Target, ribosome-binding factor A: MPKKSGSASGRNLRIADQIQRDLAELIQREIKNPAMGLVTLQSVSLTPDYAHAKIYFTVLGAEPDAAAAILNEKAGYLHSLLFKRLHIHTVPTLHFHYDGSVERGIEMSRLIDQANASRAKDD

Starting design, a 74-residue minibinder: NPLTLEEKRRRLRAAVRLVMAWLRRLVGEARRRARALGGRATPEIRRAAREYIRALRRTAAKRINQQASALFSQ

The predicted pose of the binder on its target:
Amino acid sequence: MPKKSGSASGRNLRIADQIQRDLAELIQREIKNPAMGLVTLQSVSLTPDYAHAKIYFTVLGAEPDAAAAILNEKAGYLHSLLFKRLHIHTVPTLHFHYDGSVERGIEMSRLIDQANASRAKDD
Amino acid sequence: NPLTLEEKRRRLRAAVRLVMAWLRRLVGEARRRARALGGRATPEIRRAAREYIRALRRTAAKRINQQASALFSQ
Repeated sequence: MPKKSGSASGRNLRIADQIQRDLAELIQREIKNPAMGLVTLQSVSLTPDYAHAKIYFTVLGAEPDAAAAILNEKAGYLHSLLFKRLHIHTVPTLHFHYDGSVERGIEMSRLIDQANASRAKDD
Repeated sequence: NPLTLEEKRRRLRAAVRLVMAWLRRLVGEARRRARALGGRATPEIRRAAREYIRALRRTAAKRINQQASALFSQ
């Protein structure tokens, strides 16, 4: 509720969204390593000074650690391409992080595991 | 070298196939786990399974839409 700087917050969201769209395209075009799998960018979080971007991703057909390693190895290259594309004063450094939250099913799995453990014990 | 339209379509079809296989597997697993509980599947567990399946479907759509946008952007 107490939002103090709506235009700065709005610009942050617009820049983060633009970075996400441009990176999704650049990754598709520029990284041909099949060990990366199918990468999907979930969100971009910018520091307030726009110096750093955390890029949250999911992956299919590859291990999360392997995909993260490939993406972070290429972060400097992707940064240079993004800099040329965006025409802004400073493009944030890119830091890729795996987001496994959707696949964990933590609530459902915990409840099911509890039900199964209780049955086995009481028998 | 930019991708031809045919290559873009092929990549999107492959991505859709991969995403749908992923979705089918996880939804099927969730349903099988819930069915295996039988009468022990409380309303809370059934609700959690439905919410998980909805989240998986939203994620599948997001994966496909982002791939399509990345391949077919202007």

The site spans a target helix bearing Ala24, Glu25 and Gln28, a strand surface around Leu38, Thr40 and Leu60, and a mostly helical stretch from Val102 to Arg119. The binder meets it with two long helices, and the starting design is the first template. All structures and effects described here are computed rather than measured, each effect resting on a model's assessment of the predicted interface.

## Mutant 1

Ala15Ile/Leu71Val is expected to reduce affinity greatly. In the template, Ala15 of helix 1 rests on target Leu38, and Leu71 of helix 2 on target Gln28. The mutant cannot be placed reliably. Both new side chains are β-branched and may suit these helices poorly, but their effects cannot be separated.

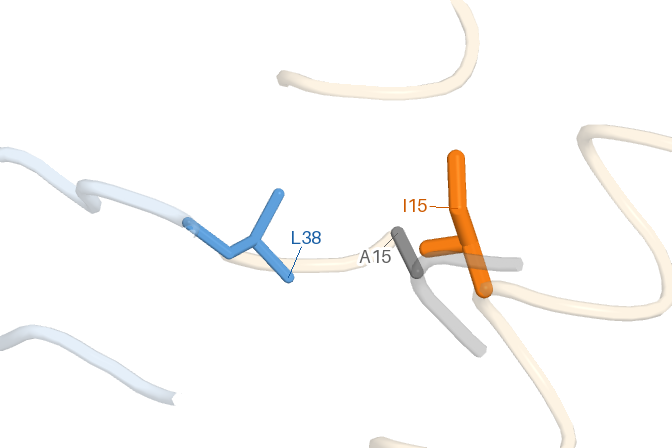
Ala15Ile beside target Leu38, with the old side chain gray, the new one orange and the target blue. The close-ups each come from a single predicted structure, whose polar contacts are dashed; the text follows the consensus of the predictions, so the two can differ.

## Mutant 2

With Leu18Val, predicted binding is weaker. Binder Leu18 reaches from helix 1 to both Leu38 and Leu60 of the target. Valine is probably too short to cover this hydrophobic patch, although the model yields no dependable complex to confirm it.

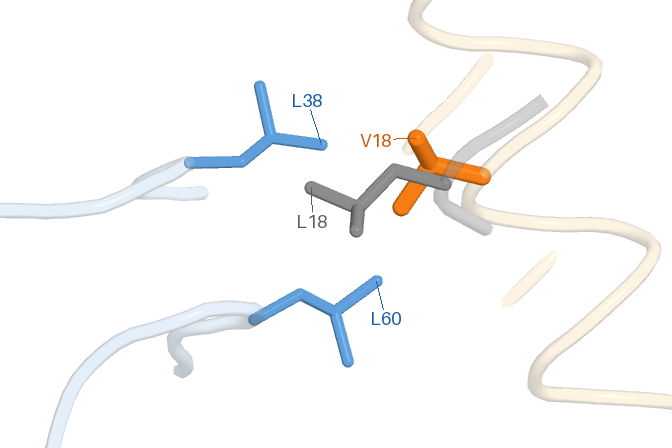
Leu18Val with target Leu38 and Leu60.

## Mutant 3

Thr59Tyr is predicted to bind much more weakly. Thr59, in binder helix 2, only grazes target Val102, and the mutant has no well-defined placement. There is little contact to lose, so the ring may simply lack room.

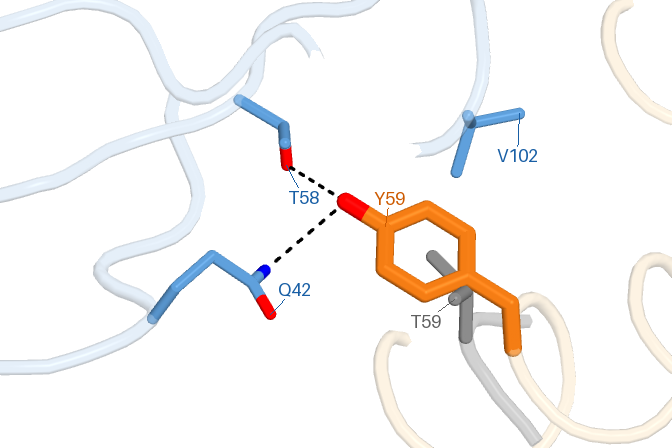
Thr59Tyr among target Gln42, Thr58 and Val102.

## Mutant 4

Predicted affinity decreases sharply with Thr59Asn/Gln67Val. Binder Gln67, in helix 2, hydrogen-bonds to target Gln28, which a valine side chain cannot do. With the mutant's position uncertain and binder Thr59 also replaced, the cause remains open.

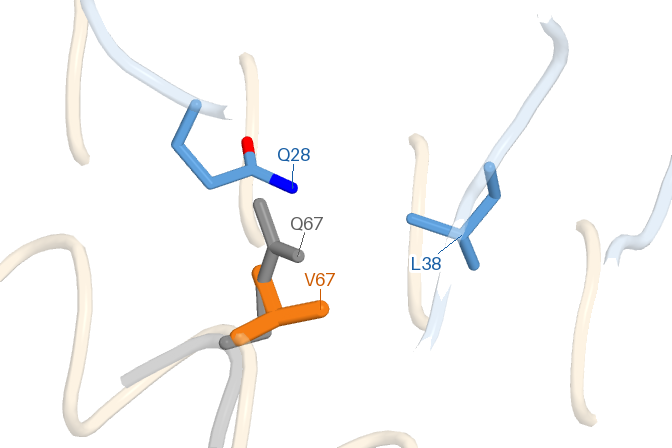
Gln67Val near target Gln28 and Leu38.

## Mutant 5

Arg11Leu makes the modelled interaction much weaker. Arg11 of binder helix 1 lies near target Lys32, so removing its charge might have eased repulsion. Instead no reliable complex emerges, a result the contacts do not explain.

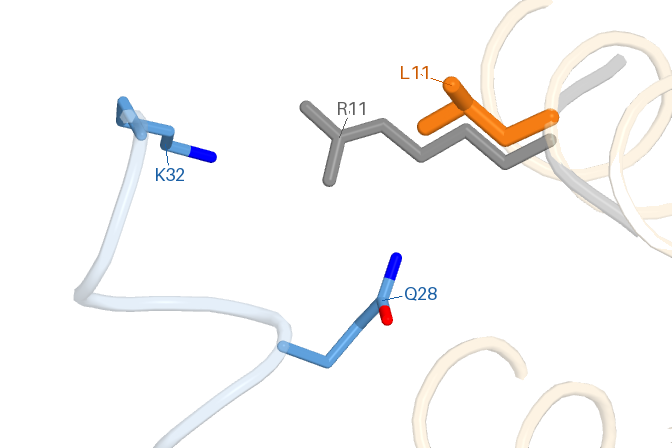
Arg11Leu near target Gln28 and Lys32.

## Mutant 6

Gln66Asp is expected to reduce affinity substantially. From helix 2, binder Gln66 nestles against target Ala24, Thr40 and Leu41 and hydrogen-bonds to the Leu41 backbone. The mutant's binding mode is unresolved, but the shorter aspartate plausibly misses that bond and puts a charge in a sheltered spot.

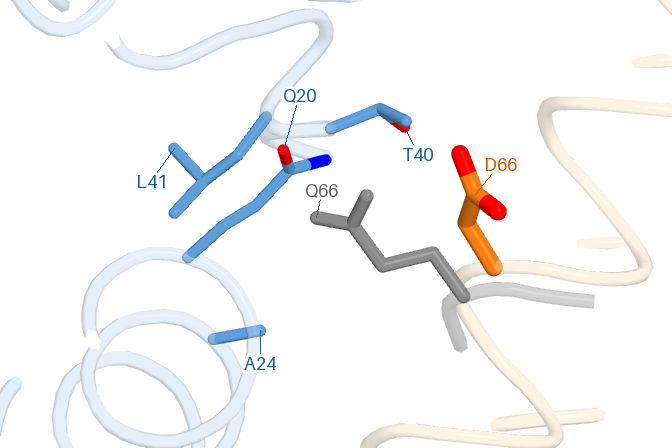
Gln66Asp with target Gln20, Ala24, Thr40 and Leu41.

## Mutant 7

Ala30Ile/Arg33Glu, both in helix 1, is predicted to bind more weakly. Binder Arg33 hydrogen-bonds to target Ser109 and forms a salt bridge with target Asp113. Glutamate loses both, keeping only the packing against target Ile112. Target Met108 is also less well covered: Ile30 merely brushes it, unlike the original alanine, and binder Ala48 loses its contact. Either the charge reversal or the added bulk could be responsible.

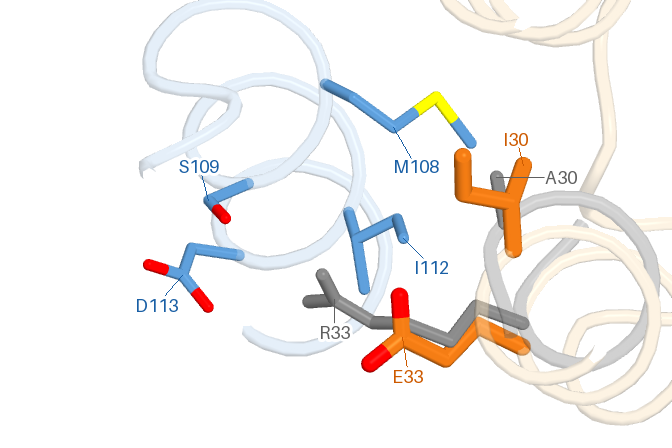
Ala30Ile/Arg33Glu facing target Met108, Ser109, Ile112 and Asp113.

## Mutant 8

With Arg63Gln, predicted binding is far weaker. Arg63 of binder helix 2 lies across target Thr40 and Leu60, hydrogen-bonds to target Thr58 and pairs with target Glu103. The mutant cannot be positioned with confidence. Glutamine may give up the salt bridge without offering enough nonpolar surface in return.

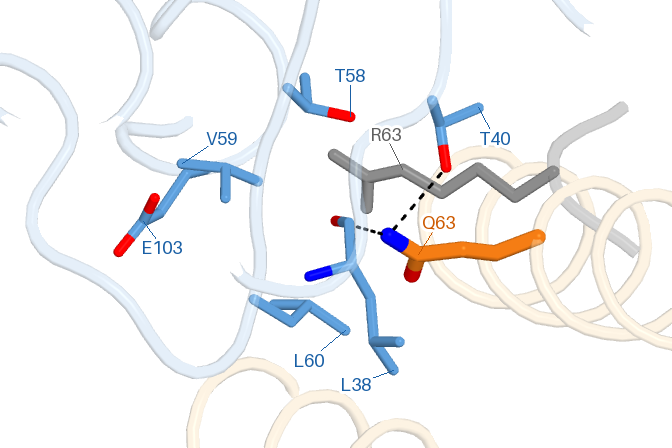
Arg63Gln with target Thr40, Thr58, Leu60 and Glu103.

## Mutant 9

Val19Trp greatly decreases predicted affinity. Binder Val19, in helix 1, sits against target Leu60. No trustworthy complex is found for the mutant, perhaps because an indole is too large for this space.

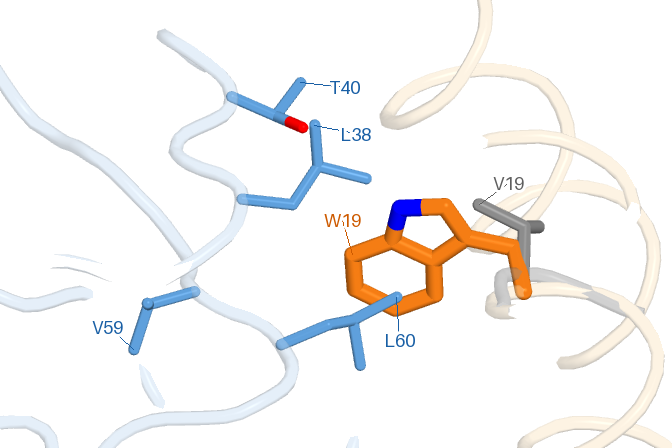
Val19Trp overlaid on the template's pose, near target Leu38, Thr40, Val59 and Leu60.

## Mutant 10

The modelled interaction gets much weaker with Ala70Tyr. Ala70 of binder helix 2 makes only glancing contact with target Ala24 and Glu25. Tyrosine may wedge the facing helices apart, though the mutant's arrangement is uncertain.

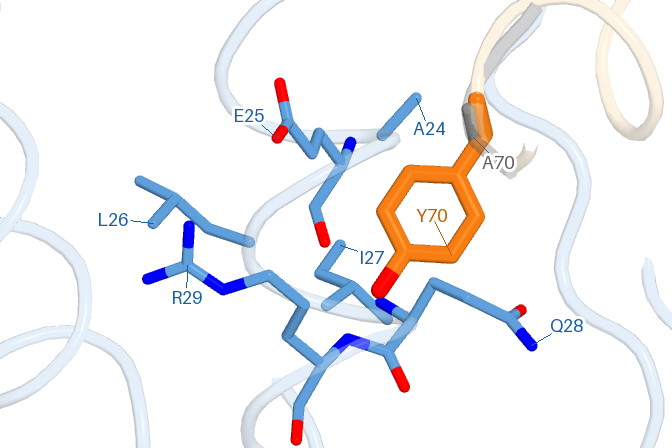
Ala70Tyr overlaid on the template's pose, beside target Ala24 through Arg29.

## Mutant 11

Trp22Glu is predicted to bind far more weakly. Binder Trp22, in helix 1, leans on target Leu60 and Glu103 and hydrogen-bonds to the latter. The mutant has no reliable placement. Losing the ring and setting one acid beside another are both likely costs.

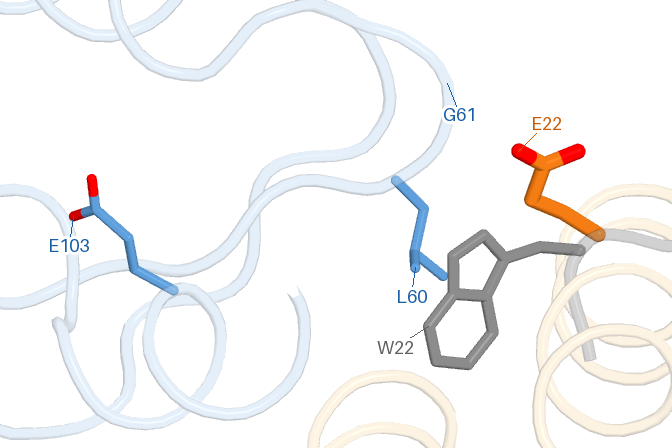
Trp22Glu with target Leu60, Gly61 and Glu103.

## Mutant 12

Arg63Met is expected to enhance affinity greatly, and this mutant becomes the template. Methionine keeps the packing against target Thr40 and Leu60 while giving up the bonds to target Thr58 and Glu103. Binder Arg25 now forms the salt bridge with that glutamate, and binder Trp22 loses its contacts with it. Given the glutamine result, a flexible nonpolar chain appears to suit this strand surface better than a polar tip.

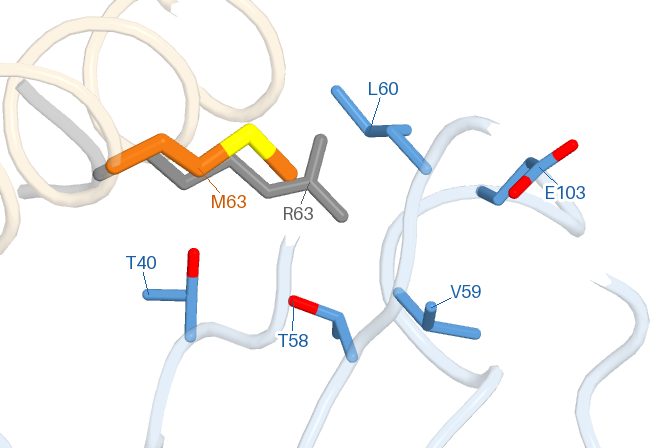
Arg63Met with target Thr40, Thr58, Leu60 and Glu103.

## Mutant 13

Tyr52Arg/Ser73Asn leaves predicted affinity about level with the new template. Like the tyrosine in helix 2, Arg52 lies against target Gly105 and Met108 and bonds to the backbone of target Glu103. It stops packing against that glutamate but adds a backbone bond to target Val102, which binder Trp22 now also touches. Near the binder's C-terminus, Asn73 loses serine's hydrogen bond to target Glu25. Gains and losses may cancel, and neither change is kept.

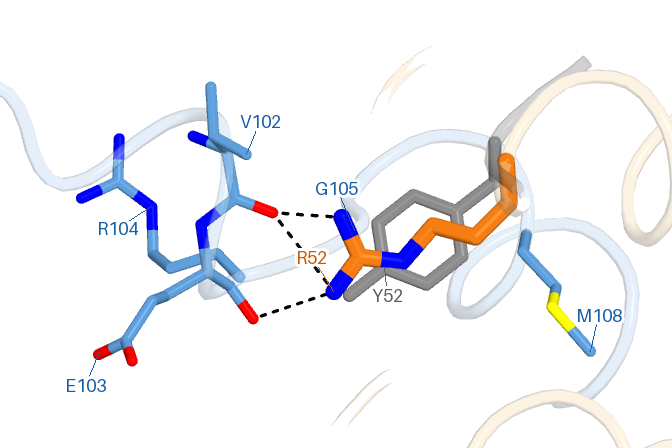
Tyr52Arg beside target Val102, Glu103, Gly105 and Met108.

## Mutant 14

With Met63Thr, predicted binding is much weaker, so methionine stays. Threonine touches target Leu38 and Thr40 and hydrogen-bonds to the latter, but no longer reaches target Leu60. Binder Arg25 and Leu26 lose their contacts with target Glu103, although binder Trp22 regains its bond there. The added hydrogen bonds seem a poor substitute for a long nonpolar side chain.

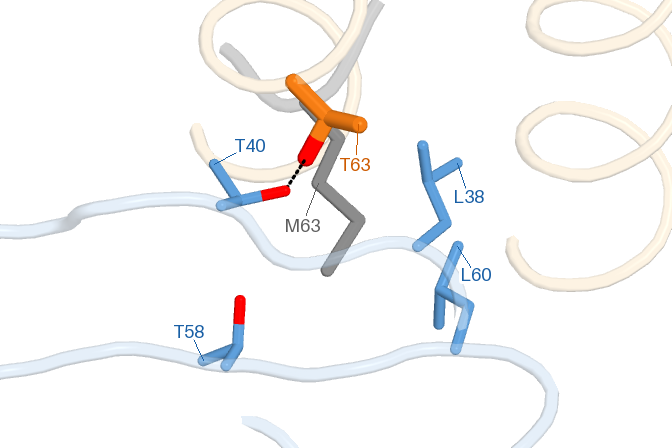
Met63Thr with target Leu38, Thr40, Thr58 and Leu60.

## Mutant 15

The modelled interaction is essentially unchanged by Ala15Leu/Gln67Asn, which is not carried forward. Both positions still contact target Leu38, and the hydrogen bond from position 67 moves from target Gln28 to Thr40. Binder Arg40 gains a bond to the backbone of target Ala115, while binder Val19 and Leu71 lose their packing. Position 15 can evidently accept a larger residue, at least in this combination.

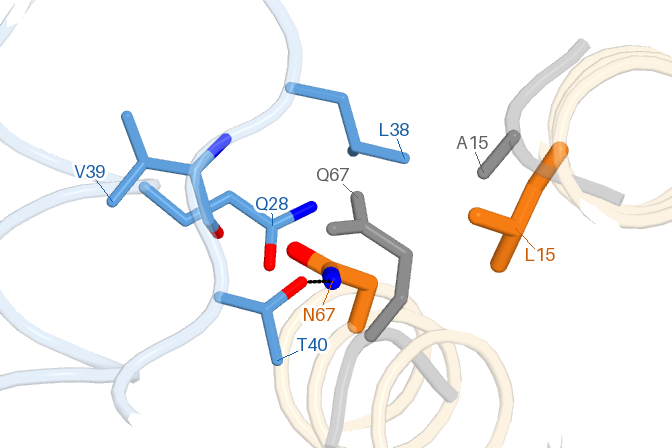
Ala15Leu/Gln67Asn with target Gln28, Leu38, Val39 and Thr40.

## Mutant 16

Lys62Phe/Gln67His, both in helix 2, is predicted to bind more tightly and becomes the template. Phe62 gives up lysine's bond to the backbone of target Gln42 but spreads across target Met1, Thr40 and Gln42. His67 stays against target Leu38 and trades the bond to target Gln28 for bonds to target Thr40 and the Val39 backbone. Elsewhere, target Glu103 regains binder Trp22 and loses binder Arg25, while binder Met63 leaves target Leu60. Broader coverage of the strand may explain the gain, but neither change is tested alone.

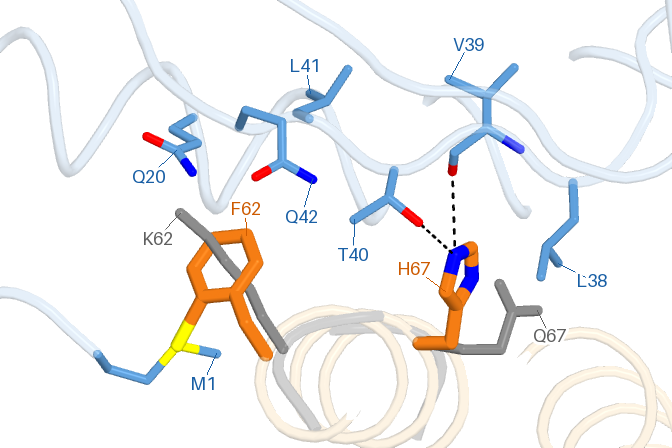
Lys62Phe/Gln67His with target Met1, Leu38, Val39, Thr40 and Gln42.

## Resulting design

The best design carries Lys62Phe/Arg63Met/Gln67His and is predicted to bind much more tightly than the start: NPLTLEEKRRRLRAAVRLVMAWLRRLVGEARRRARALGGRATPEIRRAAREYIRALRRTAAFMINQHASALFSQ

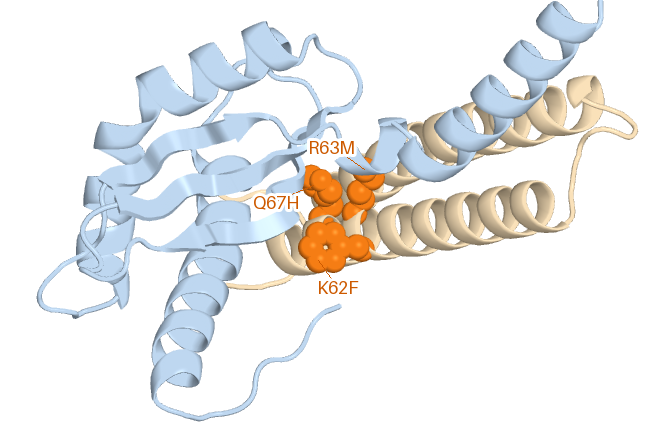
The final complex, with the target pale blue, the binder pale orange and the side chains that differ from the start as orange spheres.

The predictions favor nonpolar coverage of target Leu38, Thr40 and Leu60, supplied by binder Leu18, Val19, Trp22 and Met63. Position 63 does best with a long, flexible, hydrophobic side chain. Beside it, Gln66 and His67 offer hydrogen bonds to the target's strand backbone, and an aromatic residue at 62 is favored together with that histidine. Along the target's helical stretch, binder Ala30, Ala48, Ala49 and Tyr52 surround target Met108, while a positive charge at 33 complements target Asp113.

The predictions disfavor large rings at binder positions 19, 59 and 70, a shorter side chain at 18, acids at 22 and 66, and glutamine or threonine at 63. They also favor arginine over leucine at 11, despite the like charge nearby.